# Side-chain changes in a minibinder against a cupin domain

The site on this cupin domain-containing protein from Kamptonema posed a mixed chemical problem. Its strands presented large aromatic side chains alongside charged ones, with backbone groups open to hydrogen bonding. A partner had to cover greasy surfaces without stranding the polar groups between them.

Target sequence: MKSLPILEKTAIDSGEIVNVSPSQTLDNHVHASTEYMMVLEGELELAMQNPKIGWWYRKICVSGECYEIRPGWVHHVTNLSGERDAMIQRFYE

Starting 90-residue minibinder: MKRKSFPVEPGDSIYKSFPDGNDIIEIEVILLENGNFRVEYIRTYPDGSEDEEEYYVSENELDKVPDDARELVKQFIEFIKEEAKKAAAQ

Predicted complex (target, then binder):
């Protein structure tokens, strides 16, 4: 169970808001800094590739929660709904 | 923004895909609520048809899964342990 800390104030102050269309997978990226991803609406699968071993870590991310994406991990998100938009907010340390 | 622990939770998984001749092998290891693992092993043939096997194993039953899947389960177990150590250090 992931808690929802008081990130909503911090995340909202700095982060890009991205809409993810039904069934859309956003492109892979990687960052030198830590990314924090807040799910504003919907549910998404976050997939992160372990840079040392190469397998993909997959996590279902739910509305109202914030998820850490570590530096060096290639990652993408997929909106698993075929019908509804999802929305995330991203910010970086 | 506060730095958050990256806790591994039931429902999380790791996944690997690789070729075996003309076939594609996909392995997913899913952490279950009871602490055991569901292992999905899928072979996809060139015509697109698939064979799927599922295993439900504890960390003490890894001899029951194919060798490639066994290695992935071991890696997941080690990752879970390391992440638990990091969470405890916060």
């Amino acid at each position: 169970m992931k808690s929802l800390p008081i990130l909503e104030k911090t995340a909202i102050d700095s982060g890009e808001i991205v809409n993810v269309s039904p069934s859309q997978t956003l492109d892979n990226h990687v960052h030198a800094s830590t990314e924090y991803m807040m799910v504003l609406e919907g549910e998404l699968e976050l997939a992160m590739q372990n840079p040392k071993i190469g397998w993909w870590y997959r996590k279902i991310c739910v509305s109202g929660e914030c998820y850490e994406i570590r530096p060096g991990w290639v990652h993408h998100v997929t909106n698993l709904s075929g019908e509804r938009d999802a929305m995330i907010q991203r910010f970086y340390e | 923004m506060k730095r958050k622990s990256f806790p591994v939770e039931p429902g999380d998984s790791i996944y690997k895909s690789f070729p075996d001749g003309n076939d594609i092998i996909e392995i997913e290891v899913i952490l279950l609520e009871n602490g055991n693992f569901r292992v999905e092993y899928i072979r996809t043939y060139p015509d697109g048809s698939e064979d799927e096997e599922e295993y439900y194993v504890s960390e003490n039953e890894l001899d029951k899964v194919p060798d490639d899947a066994r290695e992935l389960v071991k890696q997941f177990i080690e990752f879970i342990k390391e992440e638990a150590k990091k969470a405890a250090a916060q």

All structures and effects described here came from computation, and none was measured in an experiment. Each round altered the incumbent, the best design up to that point, and was compared with it.

## Round 1: S5N

S5, in the binder's N-terminal loop, only grazed target E68. Binding was evaluated for S5N, which was predicted neither to help nor to hurt. The longer amide lay against target Y67 and E68 and hydrogen-bonded to the E68 backbone, while binder K4 paired with the backbone of target C66. These added contacts brought no evident benefit, and the incumbent stayed.

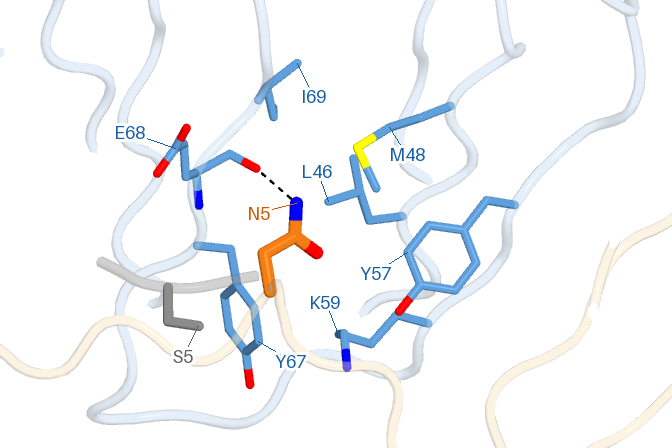
S5N near target Y67 and E68, with the old binder laid onto the new pose; in close-ups the old side chain is gray, the new one orange and target residues blue. The close-ups each come from a single predicted structure, whose polar contacts are dashed; only those that persist from model to model count as bonds in the text.

## Round 2: D12S/I14V

Both positions lay in the binder's first strand. D12 hydrogen-bonded to target Y57 and formed a salt bridge with target K59, while I14 rested on target W55 and Y57. With D12S/I14V introduced, predicted affinity fell sharply. Valine kept both aromatic partners and serine kept the hydrogen bond, but the link to K59 vanished. The missing charge was the likelier cause, although neither change was isolated.

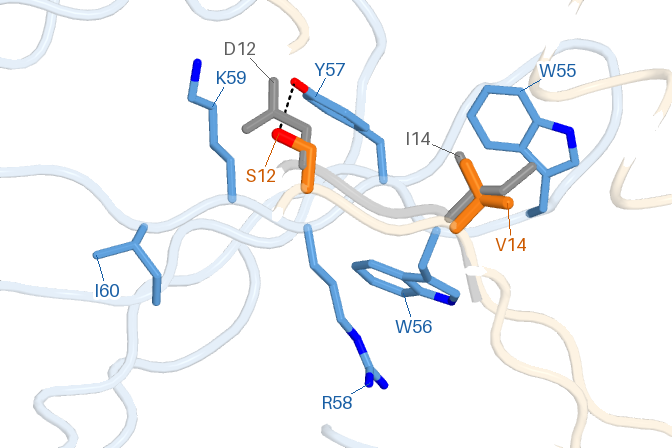
D12S/I14V beside target W55, Y57 and K59.

## Round 3: E28V/F76I/K86M

E28, in the binder's second strand, formed a salt bridge with target R58. In its helix, F76 brushed target Y57 and K86 sat near the like-charged target R70. E28V/F76I/K86M left the modelled hold on the target far looser. No reliable bound arrangement emerged, so the loss could not be traced to any contact.

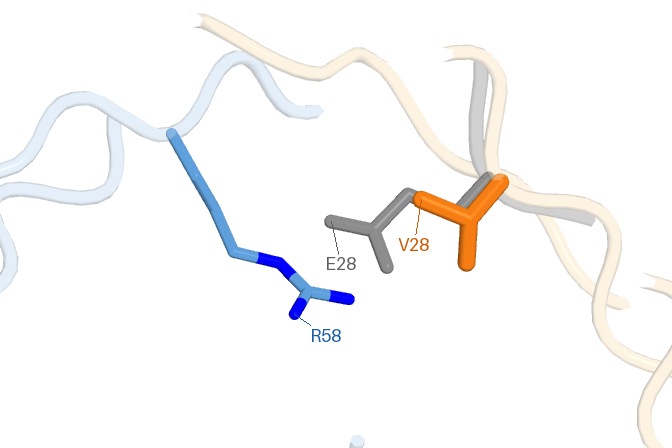
E28V and target R58.

## Round 4: F6L/S13K/I14A

Binder F6 lay among target M48, Y57, K59 and R70, S13 paired with the backbone of target R58, and I14 covered target W55 and Y57. If tested, F6L/S13K/I14A was expected to come out level with the incumbent, which was retained. L6 had no lasting partner, A14 reached only W55, and binder E28 lost its salt bridge. K13 kept the backbone pairing and added a salt bridge to target E45, perhaps offsetting those losses.

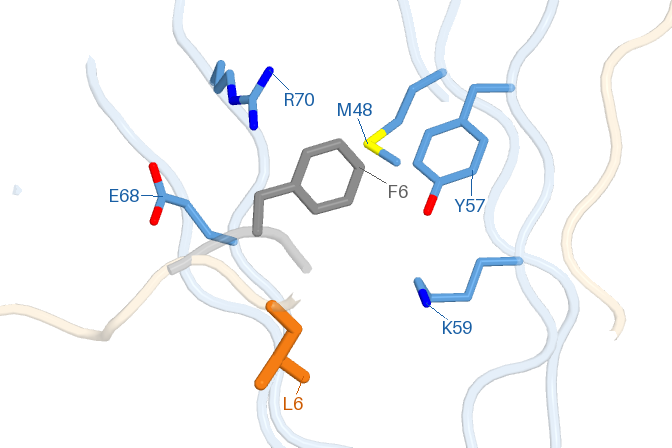
F6L with target M48, Y57, K59 and R70.

## Round 5: K2H/I14S/E83D

Binder K2 had no consistent partner, I14 touched target W55 and Y57, and the helix residue E83 formed a salt bridge with target R70. The complex bearing K2H/I14S/E83D was predicted to be much looser than the incumbent's. H2 skimmed target C66, D83 kept the bridge, and S14 touched only W55. Since alanine had been tolerated at 14, a hydroxyl against an aromatic surface may have mattered more than lost bulk, but the other changes could also have contributed.

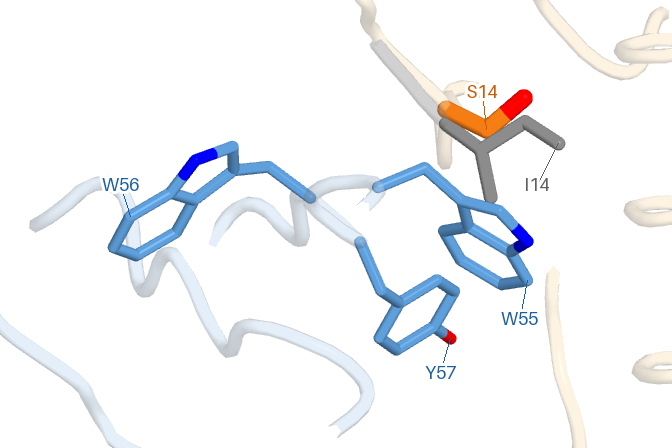
I14S beside target W55, W56 and Y57.

## Round 6: D12N/E28D/E83K

Binder D12, E28 and E83 formed salt bridges with target K59, R58 and R70, respectively. After D12N/E28D/E83K, the binder showed a large loss in computed affinity and had no dependable placement on the target. Neutralizing one acid, shortening another and reversing the charge of the third plausibly spoiled the match to this basic surface.

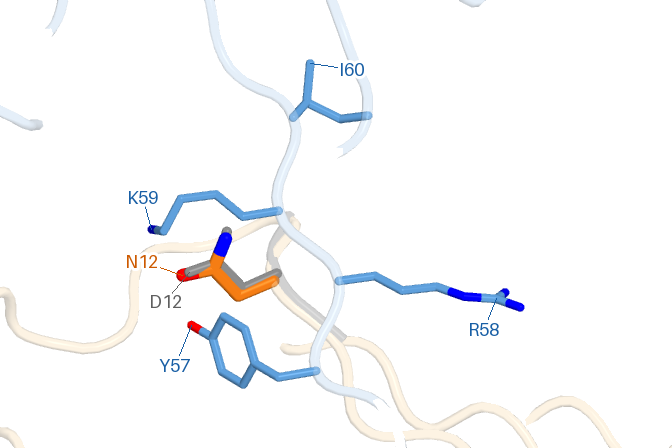
D12N near target Y57 and K59, with the variant laid onto the earlier design's pose.

## Round 7: R3F/F76V

R3, in the binder's loop, leaned on target Y36, and F76 lightly touched target Y57. Evaluation of R3F/F76V predicted neither help nor harm to binding, so the incumbent stood. F3 reached target Y36 and C66, and binder K4 paired with the C66 backbone. V76 made no persistent contact and binder F79 left target Y57, so gains in the loop may have balanced losses in the helix.

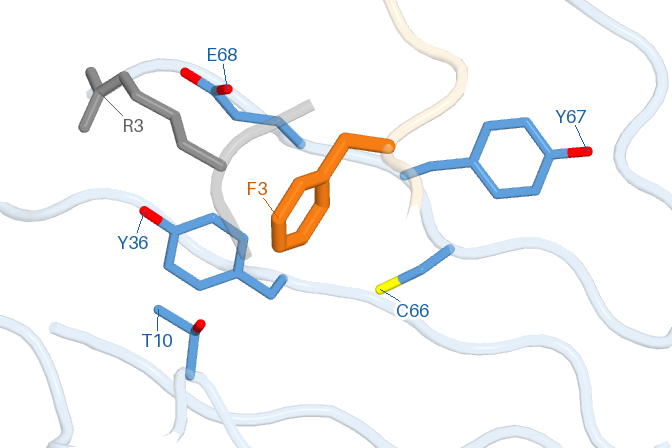
R3F near target Y36 and C66, with the old binder laid onto the new pose.

## Round 8: M1F/V8F/K86R

Binder M1 touched target C66 and F91, V8 touched target Y57, and K86 lay near target R70. With M1F/V8F/K86R in place, modelled affinity fell. F8 still met Y57, and R86 gained a salt bridge to target E68 while lying against R70. F1 found no stable partner, a possible source of the loss, as was the extra bulk at 8.

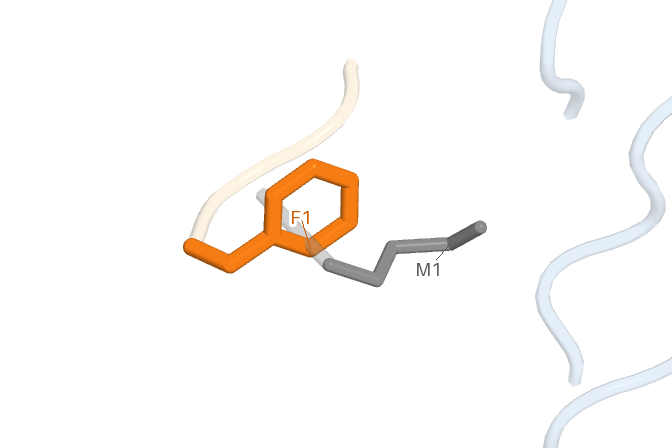
M1F, with the old binder laid onto the new pose and no target residue close enough to be drawn.

## Round 9: K16F

K16, in the binder's first strand, had no regular contact with the target. K16F left the predicted hold tighter and was carried forward. The new ring settled against target G54 and W55. Glycine leaves its backbone exposed and tryptophan offers a broad face, so phenylalanine probably covered a surface that the flexible, charged lysine had left unused.

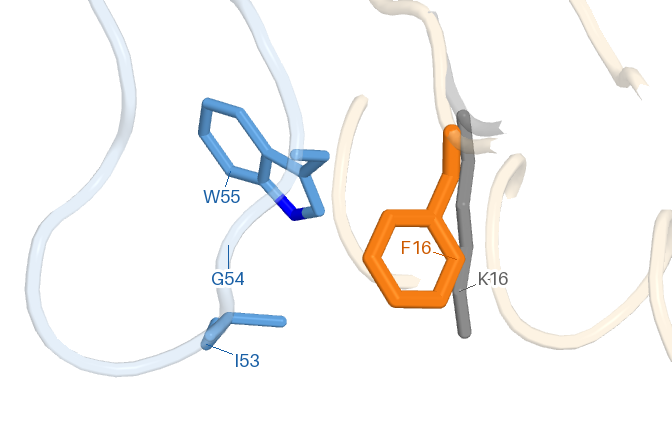
K16F beside target I53, G54 and W55.

## Round 10: F6Q/E9W/Y15W

In the new incumbent, F6 lay against target E65 and Y67, and E9 formed a salt bridge with target K59. Binder Y15 paired with the backbone of target W56 and touched W56 and R58. F6Q/E9W/Y15W was expected to finish even with the incumbent and was not adopted. W15 reproduced the tyrosine's contacts, whereas Q6 and W9 made only glancing ones. Neither the ring at 6 nor the acid at 9 appeared essential.

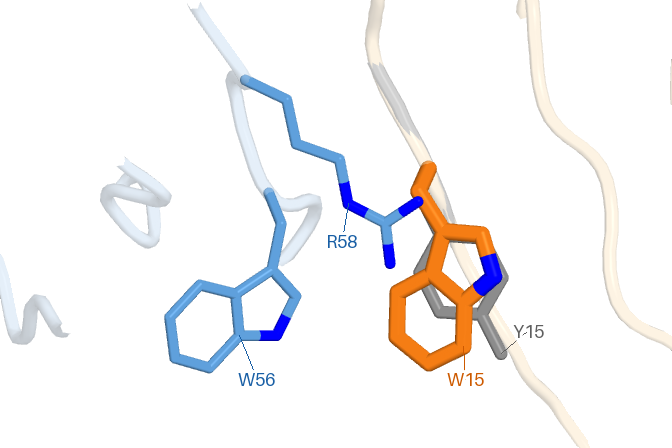
Y15W with target W56 and R58.

## Round 11: M1L/F79W

Binder M1 now touched target Y36 and F91, and F79 in the helix met target W55, Y57 and W73. The complex with M1L/F79W was computed to be looser than the incumbent's. L1 lost steady contact, and W79 kept W55 and W73 but exchanged Y57 for target R70. The larger ring may have fitted the aromatic cluster less well, though the loss at position 1 could also have been responsible.

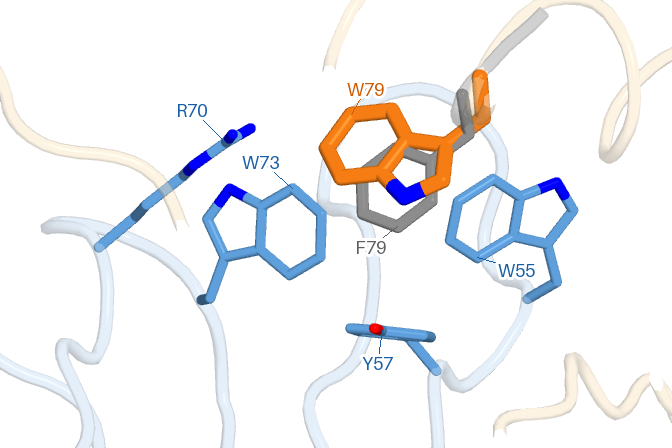
F79W among target W55, Y57, R70 and W73.

## Round 12: Y15E/K86R

Binder Y15 lay against target W56 and R58, and K86 remained close to target R70. After Y15E/K86R, the binder showed a gain in predicted affinity, and both changes were kept. E15 preserved the backbone pairing with W56 and formed a salt bridge with R58, which binder E28 gave up. R86 lay against R70 despite their like charges. An acid on the paired strand may have served R58 better, but the two changes were not separated.

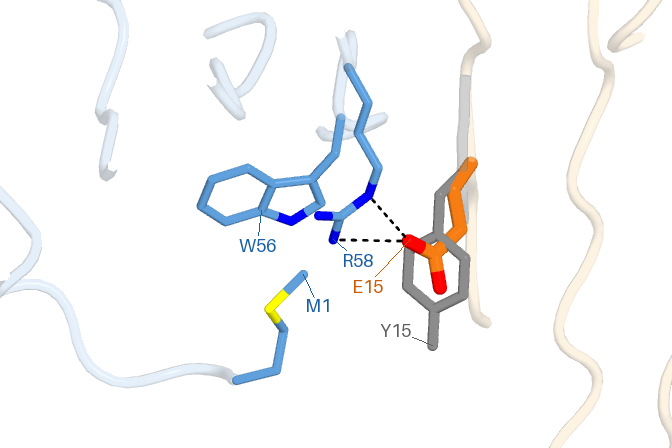
Y15E with target M1, W56 and R58.

## Round 13: D12Q

Binder D12 still engaged target Y57 and K59. Binding was evaluated for D12Q, which was predicted to hurt it, and aspartate was retained. Glutamine kept the hydrogen bond to Y57 but lost K59. Binder P7 and E9 also lost their bonds to K59, and S13 its backbone pairing with target R58. This lone change suggested that the short acid organized the surrounding contacts, in keeping with the serine and asparagine variants.

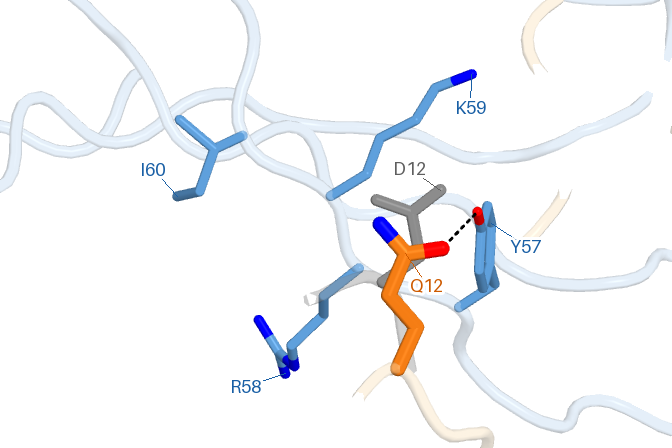
D12Q beside target Y57, R58 and K59.

## Round 14: F6N/E9V/F16K

Binder F6 touched target C66 and Y67, E9 was paired with target K59, and F16 covered target G54 and W55. With F6N/E9V/F16K introduced, computed affinity held steady, and the incumbent remained. V9 and K16 only skimmed their former partners. However, N6 hydrogen-bonded to the backbone of target C66 and E68, and binder S5 also bonded to E68. These polar contacts may have compensated for removing the ring at 16.

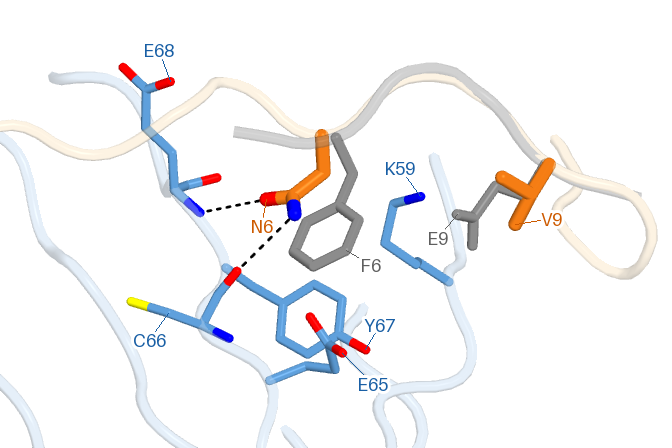
F6N/E9V near target K59, C66, Y67 and E68.

## Round 15: P7Q/E9K/L72Q

The backbone of binder P7 and the side chain of E9 both bonded to target K59, while L72 in the helix rested on target W55. P7Q/E9K/L72Q left the predicted hold much looser. Q7 kept the backbone bond, but K9 and Q72 scarcely reached their partners. Neutral residues had been tolerated at 9, so repulsion from K59 was a plausible cause, together with the lost nonpolar cover on W55.

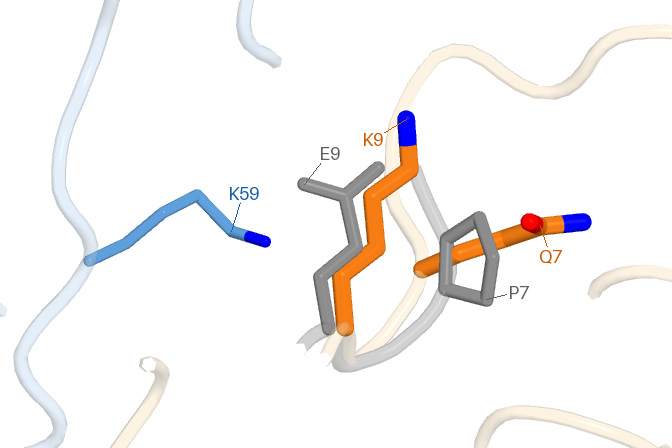
P7Q/E9K and target K59.

## Round 16: L72S/Q75A

Binder L72 lay against target W55, and Q75, a helical turn away, hydrogen-bonded to it. If tested, L72S/Q75A was expected to come out behind the incumbent. S72 fell out of contact, and A75 touched the ring without a hydrogen bond. Binder I14 also slipped off target Y57, and F16 off target G54. Smaller side chains probably left the tryptophan less well enclosed.

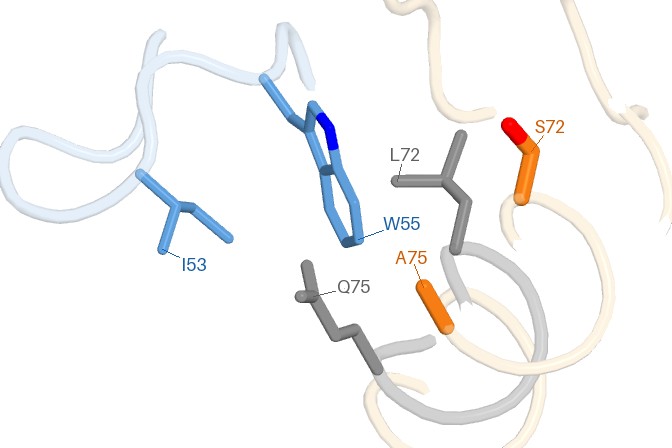
L72S/Q75A with target I53 and W55.

## Round 17: K4V/P7L/E83M

Binder K4 only brushed target C66, Y67 and E68, the P7 backbone bonded to target K59, and E83 formed a salt bridge with target R70. The complex bearing K4V/P7L/E83M was predicted to be tighter, and this variant became the incumbent. V4 nestled against target Y36, C66, Y67 and E68, while L7 kept the backbone bond. Binder K2 gained contacts with target M38 and G64, and S5 with target E65. M83 hardly reached R70, so better seating of the loop seemed the likeliest explanation, though no change was isolated.

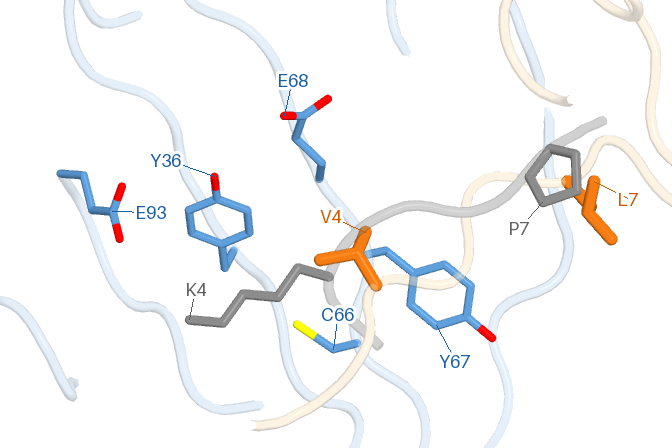
K4V/P7L with target Y36, C66, Y67 and E68.

## Round 18: F16M/F79M/M83E

Binder F16 covered target G54 and W55, F79 met target W55 and Y57, and M83 lay at the fringe of target R70. After F16M/F79M/M83E, the binder showed a large loss in modelled affinity, and the incumbent stood. E83 restored the salt bridge and M79 kept both partners, but M16 lost G54. In the binder's loop, K2 lost its contacts and V4 left target Y36. Flexible methionines may have matched the aromatic surface less well than flat rings.

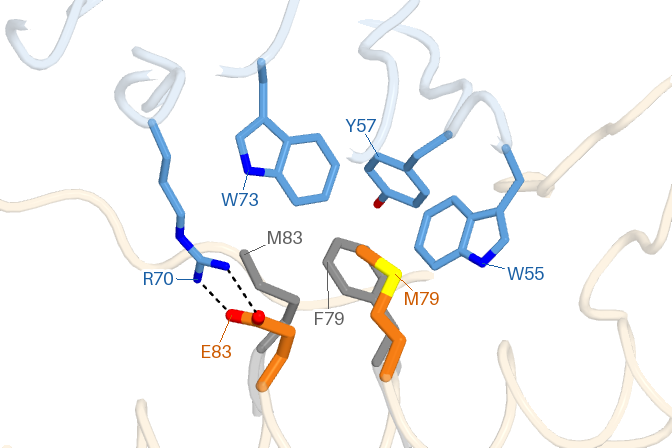
F79M/M83E among target W55, Y57, R70 and W73.

## The final design

The best design came from round 17 and carried K4V/P7L/Y15E/K16F/E83M/K86R. It was predicted to bind far better than the starting design, with a confidently modelled interface.

Final sequence: MKRVSFLVEPGDSIEFSFPDGNDIIEIEVILLENGNFRVEYIRTYPDGSEDEEEYYVSENELDKVPDDARELVKQFIEFIKEMAKRAAAQ

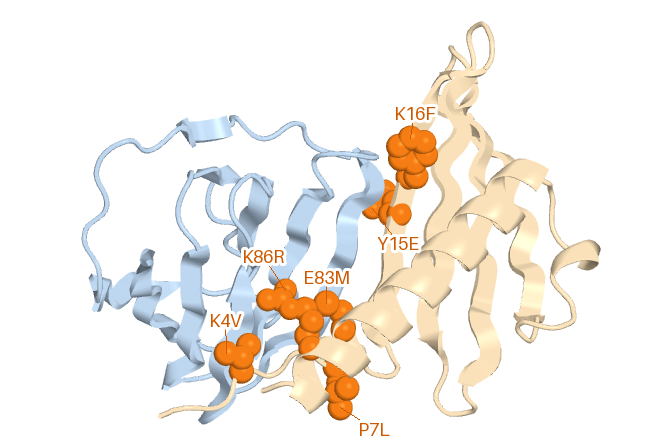
The whole final complex, with the target pale blue, the binder pale orange and side chains that differ from the start shown as orange spheres.

## What this target wants from a binder

The predictions favored a binder strand paired with the backbone of target W56 and R58, carrying acids toward the neighbouring basic side chains. The clearest requirement was aspartate at binder position 12, facing target Y57 and K59, since every variant that replaced it fared worse. Glutamate at 15 suited target R58, although its benefit was seen only together with arginine at 86, which reached target E68 in the final model.

Around target W55 and Y57, the models favored nonpolar cover from binder I14, F16, L72 and F79, with Q75 hydrogen-bonding to the tryptophan. Phenylalanine at 16 was the only single change predicted to improve binding. In the binder's N-terminal loop, a compact nonpolar residue at 4 appeared to suit target Y36 and the C66 to E68 stretch.

The predictions argued against polar residues at binder positions 14 and 72, a positive charge at 9 and replacement of F79, although each was tried only alongside other changes. Binder position 6 was permissive, and the salt bridges from positions 9, 28 and 83 could each be lost without a net predicted cost.